Designing a nanobody against a MarR family regulator

A phenylalanine, set in a loop beside a largely helical surface, is the landmark of this site. It belongs to a MarR family winged helix-turn-helix transcriptional regulator from an uncultured Methanobrevibacter species. All structures and changes in binding described here come from computation, not experiment.

Target sequence: MKRAYDDLNPTDLTYLINIFYHQNCSQRDLADLLFVSESNVAQIIKRLERNEYITRTPDERNKSRKIINLTVKGKNTVFMIIKNMYEWEAEFFKDYSSEDVGKFKRMLYEYSQKTINSS

Starting nanobody: QVQLQESGGGLVQAGGSLRLSCAASGRTFLFFRTGWFRQAPGKEREFVTAIDTIDGSTNYADSVKGRFTISRDNAKNTAYLQMNSLKPEDTAVYYCAGTRGFGPLGIVLMVYWGQGTQVTVSS

Numbering runs sequentially along each chain, without an antibody scheme, and mutations are always in the nanobody. In the starting model, the nanobody's R33, F37, F47, A50, A97, T99 and V111 gather around that phenylalanine, the target's F35. Framework residues E44 and R45 form salt bridges with the target's R28 and D32, while CDR3 runs along the target's I17, N18, Y21 and H22.

Mutant 1. Together, F29->Y, F102->W and I107->D are predicted to be damaging. F29 has no steady contact, but F102 rests on the target's L108, and I107 on the target's I17 and Y21. The mutant cannot be placed reliably. Putting aspartate against a nonpolar patch is a plausible cause, though the three mutations cannot be separated. The starting design remains the best design so far.

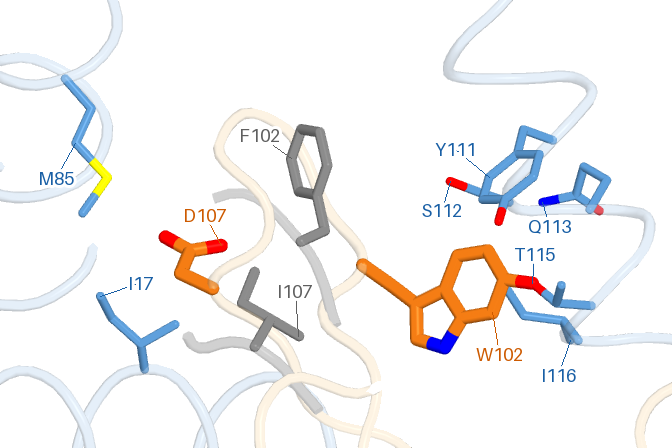
I107->D and F102->W near the target's I17, M85 and Y111, with old side chains gray, new ones orange and target residues blue. These views use one predicted model apiece and draw its polar contacts as dashes; some don't hold up in repeat predictions, and the text doesn't count them.

Mutant 2. A97->L is predicted to be severely damaging, and is discarded. The methyl group of A97, at the base of CDR3, touches the target's F35. With leucine there is no dependable model of the complex. Both side chains are nonpolar, so the likely problem is a lack of room beside the ring.

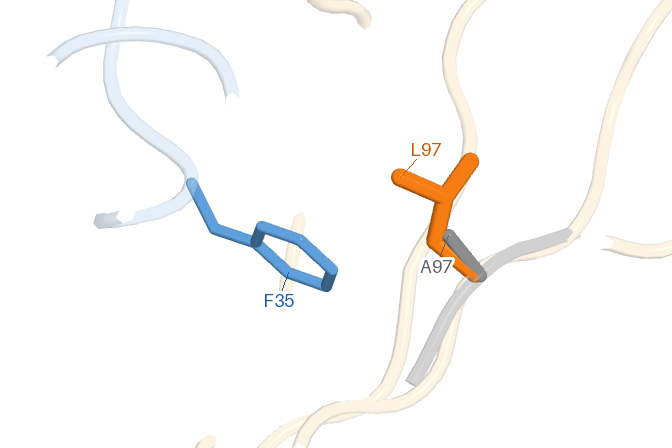
A97->L beside the target's F35, with the mutant overlaid on the earlier design's pose.

Mutant 3. The combination of G35->F, A97->P and L109->R is predicted to be very damaging and is dropped. The nanobody's G35 and A97 border the target's F35, and L109 lies on the target's Y21. No convincing pose emerges. A new ring could crowd the target's phenylalanine, proline could distort the strand entering CDR3, and arginine brings charge to a nonpolar contact; any might be responsible.

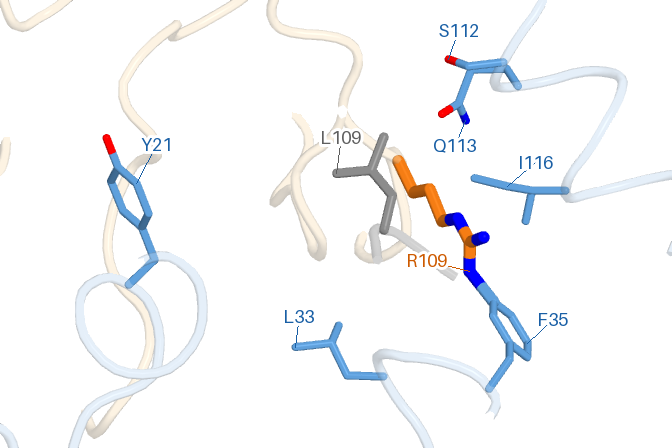
L109->R with the target's Y21, L33 and F35.

Mutant 4. F31->Y, F32->Y and T99->Q are jointly predicted to be advantageous, giving a new best design so far. Neither CDR1 position has a steady contact before or after. Q99 keeps threonine's packing on the target's F35, and its longer amide side chain adds a hydrogen bond to the backbone of the target's L33. Elsewhere, L30 meets the target's Y111, while L105 lets go of the target's L13 and T14. The new bond is an appealing explanation, but glutamine is not tested alone.

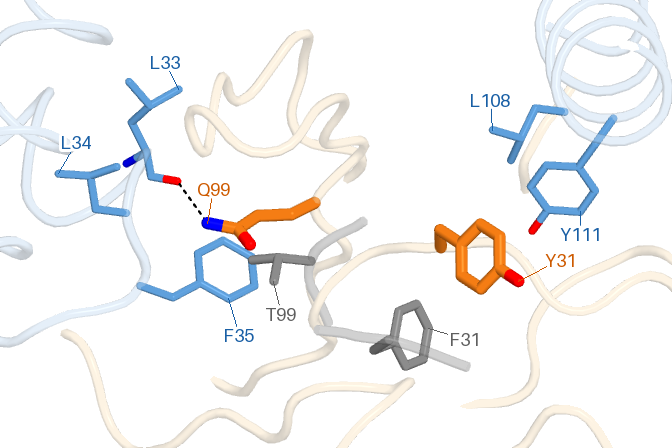
T99->Q and F31->Y with the target's L33, L34, F35 and Y111.

Mutant 5. V111->E is predicted to be highly damaging, so valine stays. It sits against the target's L33 and F35, and with glutamate the binding position becomes uncertain. A carboxylate would probably shed water here without finding a partner, and the target's nearby D32 may repel it.

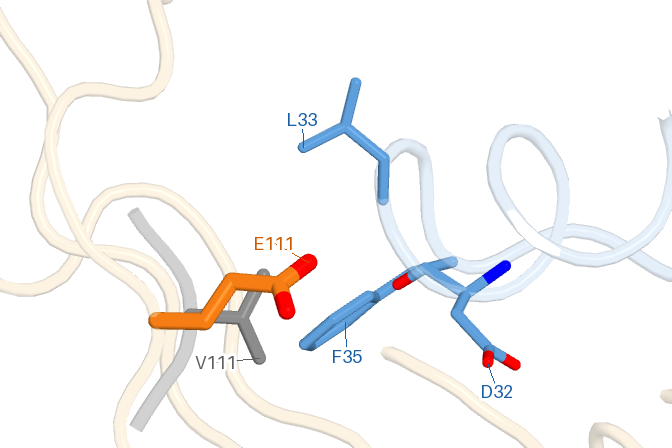
V111->E near the target's D32, L33 and F35, superimposed on the earlier design's pose.

Mutant 6. A97->E is predicted to be severely damaging and is set aside. Alanine's contact with the target's F35 again gives way to an unreliable model. Charge may add to the penalty, but since neutral leucine also fares badly, limited space is the simplest explanation for both.

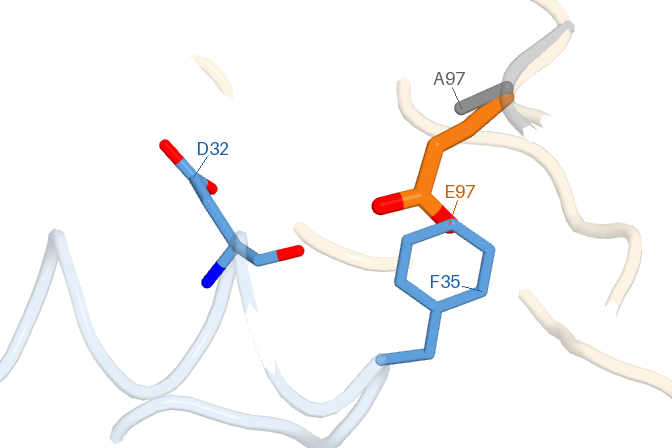
A97->E near the target's D32 and F35, placed on the earlier design's pose.

Mutant 7. R100->Q is predicted to be tolerated, with no clear change in binding. Arginine leans on the target's T115 and I116, whereas glutamine makes no lasting contact. That packing apparently contributes little. With nothing gained, R100 is retained.

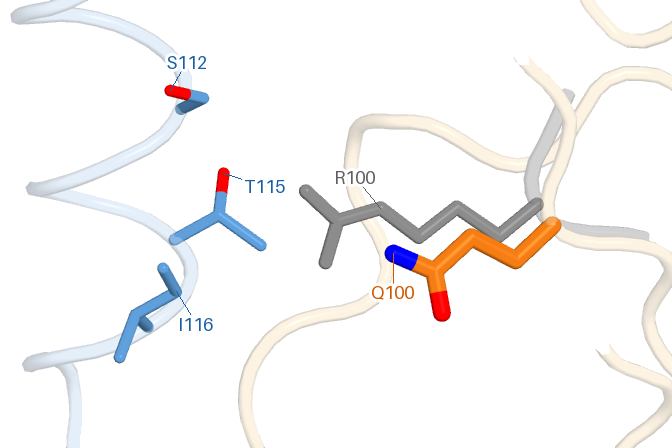
R100->Q with the target's S112, T115 and I116.

Mutant 8. N59->I, in CDR2, is predicted to be advantageous and is carried forward. Asparagine hydrogen-bonds to the backbone of the target's F35; isoleucine cannot, and has no steady contact. The nanobody shifts, bringing P104 onto the target's Y86 and L105 onto the target's W88, with a backbone hydrogen bond from L105 to the target's E89. F47 leaves the target's S37, G106 the target's N18, and I107 the target's Y21. Local contacts do not explain the gain, but losing the bond may let CDR3 settle more favorably.

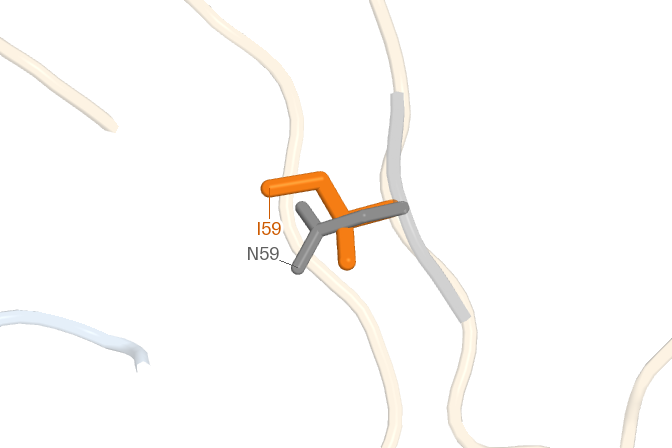
N59->I with the old binder overlaid on the new pose and no target residue near enough to draw.

Mutant 9. F29->W, Y32->R and G106->I are predicted to be very damaging as a set, and none is kept. In the best design so far, F29 touches the target's E99 and R106, and Y32 lies against the target's R106 and Y109. Neither replacement holds a contact. I106 gains a backbone hydrogen bond to the target's N18, where glycine only grazed the target's K105, but the pose moves and P104 and L105 leave the target's M85. The nanobody's E44 and R45 also approach like charges, the target's E38 and R28. Which mutation drives this is unclear.

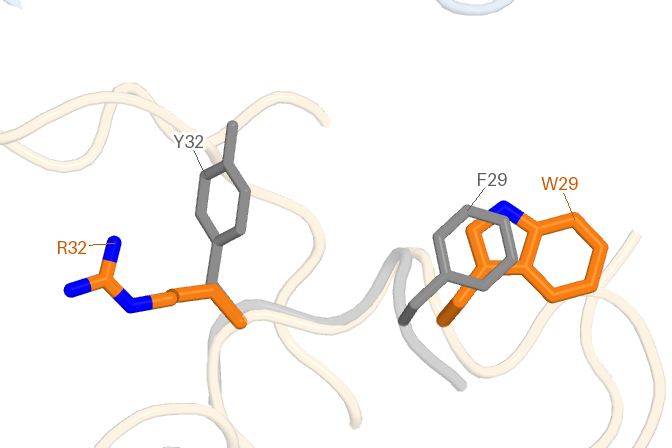
F29->W and Y32->R with the old binder superimposed on the new pose and no target residue within drawing range.

Mutant 10. V108->F is predicted to be tolerated, leaving binding about the same. Valine touches the target's Y21, and the larger ring also reaches the target's I17 and I82, while I107 loses the target's T14. There seems to be room for an aromatic group, but the extra packing brings no clear benefit, and the best design so far keeps V108.

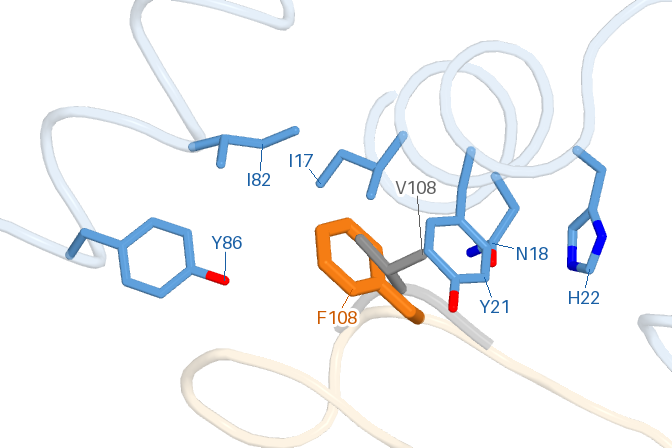
V108->F among the target's I17, Y21 and I82.

Mutant 11. L109->D is predicted to be damaging and is not adopted. In the current pose, leucine nestles among the target's N18, L33, L34 and Y109, and its backbone hydrogen-bonds to the target's N18 and H22. Aspartate packs only on the target's Y21. The nanobody shifts, and P104 and L105 lose the target's Y86, W88 and E89. A charged group probably cannot settle into this largely nonpolar recess.

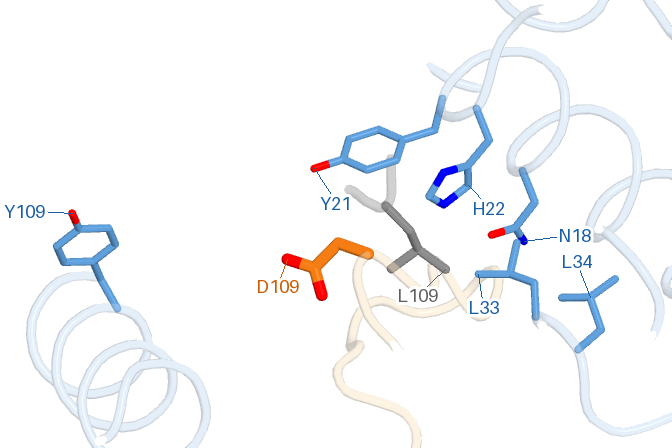
L109->D with the target's N18, Y21, H22, L33, L34 and Y109.

Mutant 12. L109->E is predicted to be severely damaging, so leucine stays. Glutamate gives up leucine's packing and backbone bonds, merely brushing the target's Y21 and H22. The pose shifts, the same P104 and L105 contacts vanish, and R45 nears the target's like-charged R28. A longer acid is no remedy, which suggests that this position needs a nonpolar side chain.

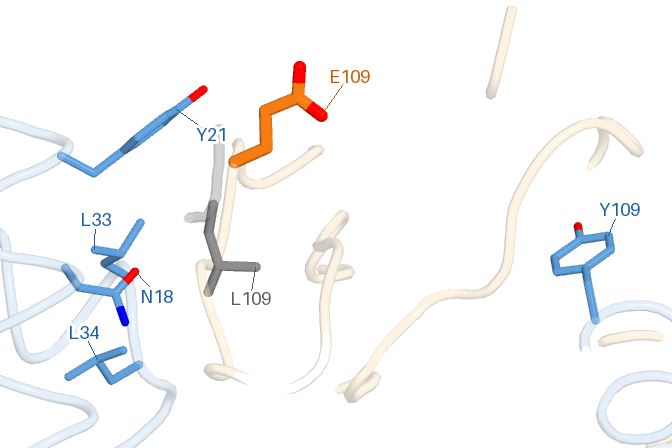
L109->E with the target's N18, Y21, L33, L34 and Y109.

Mutant 13. I107->Q is predicted to be highly damaging and is discarded. Isoleucine packs on the target's T14, I17 and M85, with a backbone hydrogen bond to the target's N18. Glutamine lies on the target's Y21 instead, in a displaced pose that again costs P104 and L105 their hold on the target's Y86, W88 and E89. New bonds to the target's T115 and S119 do not compensate. Even an uncharged polar group appears unsuited to this patch.

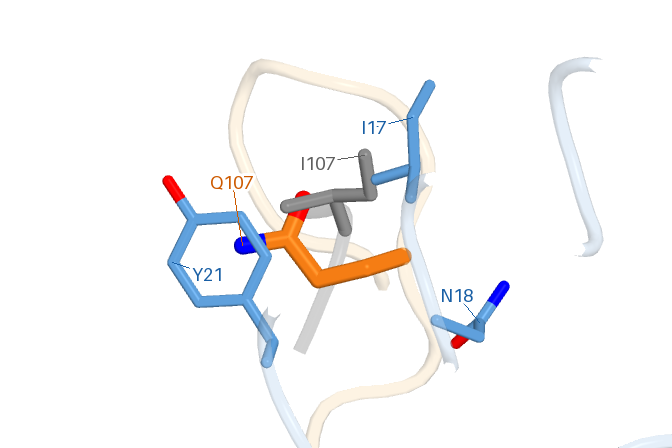
I107->Q near the target's I17, N18 and Y21, with the old binder overlaid on the new pose.

Mutant 14. F29->Y, Y31->F and G35->N are together predicted to be severely damaging, and are dropped. F29 contacts the target's E99 and R106, Y31 skims that arginine, and the nanobody's G35 just touches the target's F35. The mutant has no trustworthy pose. As in mutant 3, a side chain replacing G35 might crowd the target's ring, but neither mutant isolates that change.

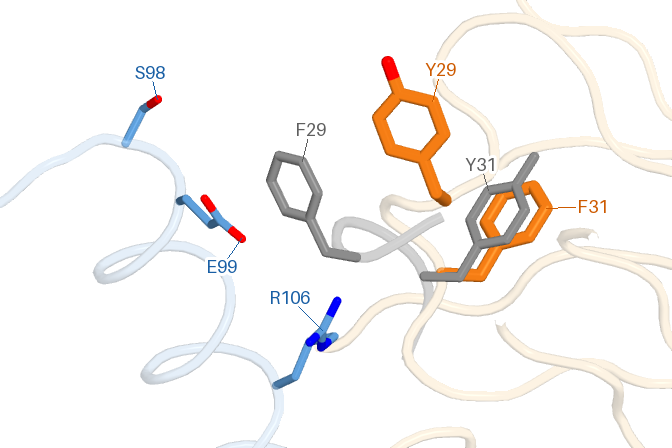
F29->Y and Y31->F near the target's S98, E99 and R106, placed on the earlier design's pose.

Mutant 15. The set F29->L, L30->R, T53->S and G103->A is predicted to be very damaging and is not kept. F29 engages the target's E99 and R106, L30 and T53 lightly touch that arginine, and G103 skirts the target's Y86, E89 and K105. None of the replacements keeps a steady contact, and the shifted pose takes L105 off the target's W88. Arginine may be unwelcome near the target's K103 and R106, or CDR3 may need glycine's flexibility; the causes cannot be untangled.

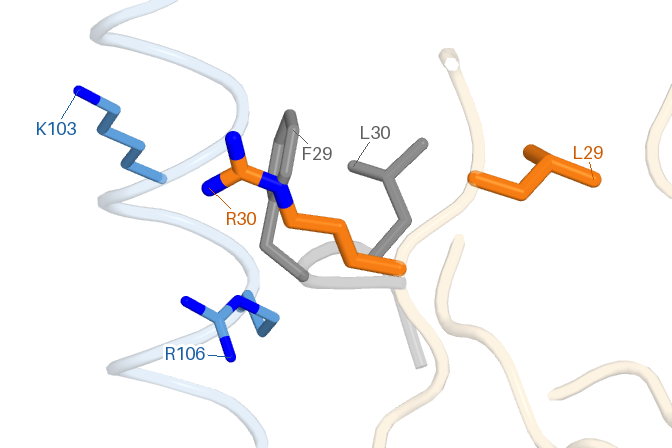
L30->R and F29->L near the target's K103 and R106, with the old binder superimposed on the new pose.

Mutant 16. D52->N is predicted to be advantageous and joins the best design so far. Aspartate presses against the target's E110, placing two negative charges together. Asparagine preserves the shape and packing, removes the charge and hydrogen-bonds to the glutamate. I54 also gains the target's M107, and L105 the target's F93. Turning a repulsion into a hydrogen bond most likely explains the improvement.

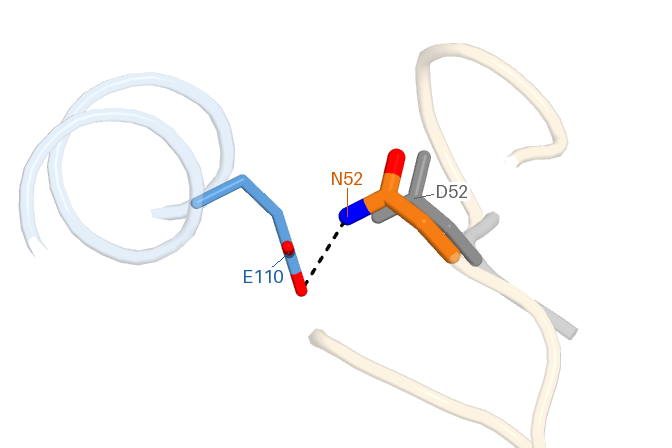
D52->N beside the target's E110.

Mutant 17. T53->V, G98->R, I107->V and V108->F are collectively predicted to be advantageous, and all are kept. V53 packs on the target's R106, which threonine only grazed, and position 98 stays marginal to the target's F35. V107 loses the target's T14 but keeps the target's I17 and M85 and the backbone bond to N18. F108 again spans the target's I17, Y21 and I82. L30 settles on the target's G102, K105 and R106, while F29 loses its bond to that arginine and I54 leaves the target's M107. Since V108->F alone makes little difference, the gain presumably involves the other mutations, perhaps in combination with it.

Mutant 17 is the best overall, with a confidently modelled interface and far better predicted binding than the start.

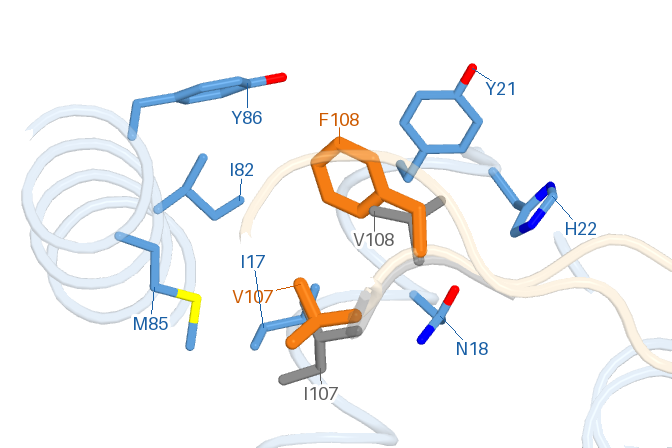
I107->V and V108->F with the target's I17, N18, Y21, I82 and M85.

Final nanobody: QVQLQESGGGLVQAGGSLRLSCAASGRTFLYYRTGWFRQAPGKEREFVTAINVIDGSTIYADSVKGRFTISRDNAKNTAYLQMNSLKPEDTAVYYCARQRGFGPLGVFLMVYWGQGTQVTVSS

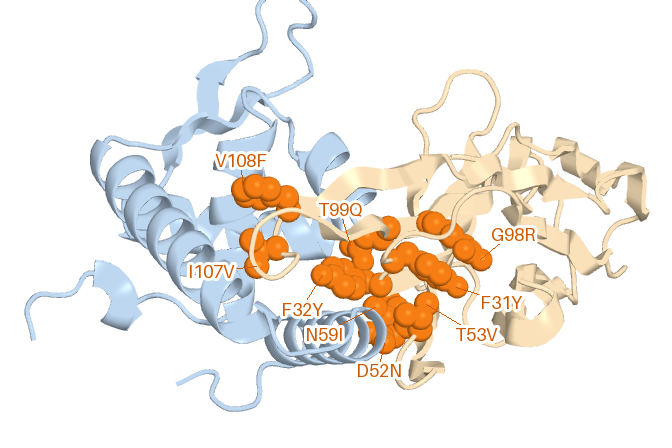
The final complex, with the target pale blue, the nanobody pale orange and side chains that differ from the start as orange spheres.

The predictions favor a close, uncharged fit around the target's F35, with small A97 and nonpolar V111, supported by aromatic F37 and F47. Q99 adds hydrogen bonds to the target's L33 backbone and Y109, and E44 and R45 keep their salt bridges. Along the helices, the models favor a nonpolar CDR3: P104 and L105 at the target's M85, a branched aliphatic residue at 107 against the target's I17, valine or phenylalanine at 108 on the target's Y21, and L109 against the target's L33 and L34. Backbone hydrogen bonds to the target's N18, H22 and E89 secure this stretch.

At the edge, the predictions favor a neutral amide at nanobody position 52, facing the target's E110, and isoleucine over asparagine at 59, apparently through its effect on the pose. Nanobody residues 30, 32, 53 and 54 offer nonpolar or aromatic packing to the target's R106. The changes to avoid, on these predictions, are added bulk at nanobody position 97, a polar side chain at 107, and acids at 52, 109 or 111.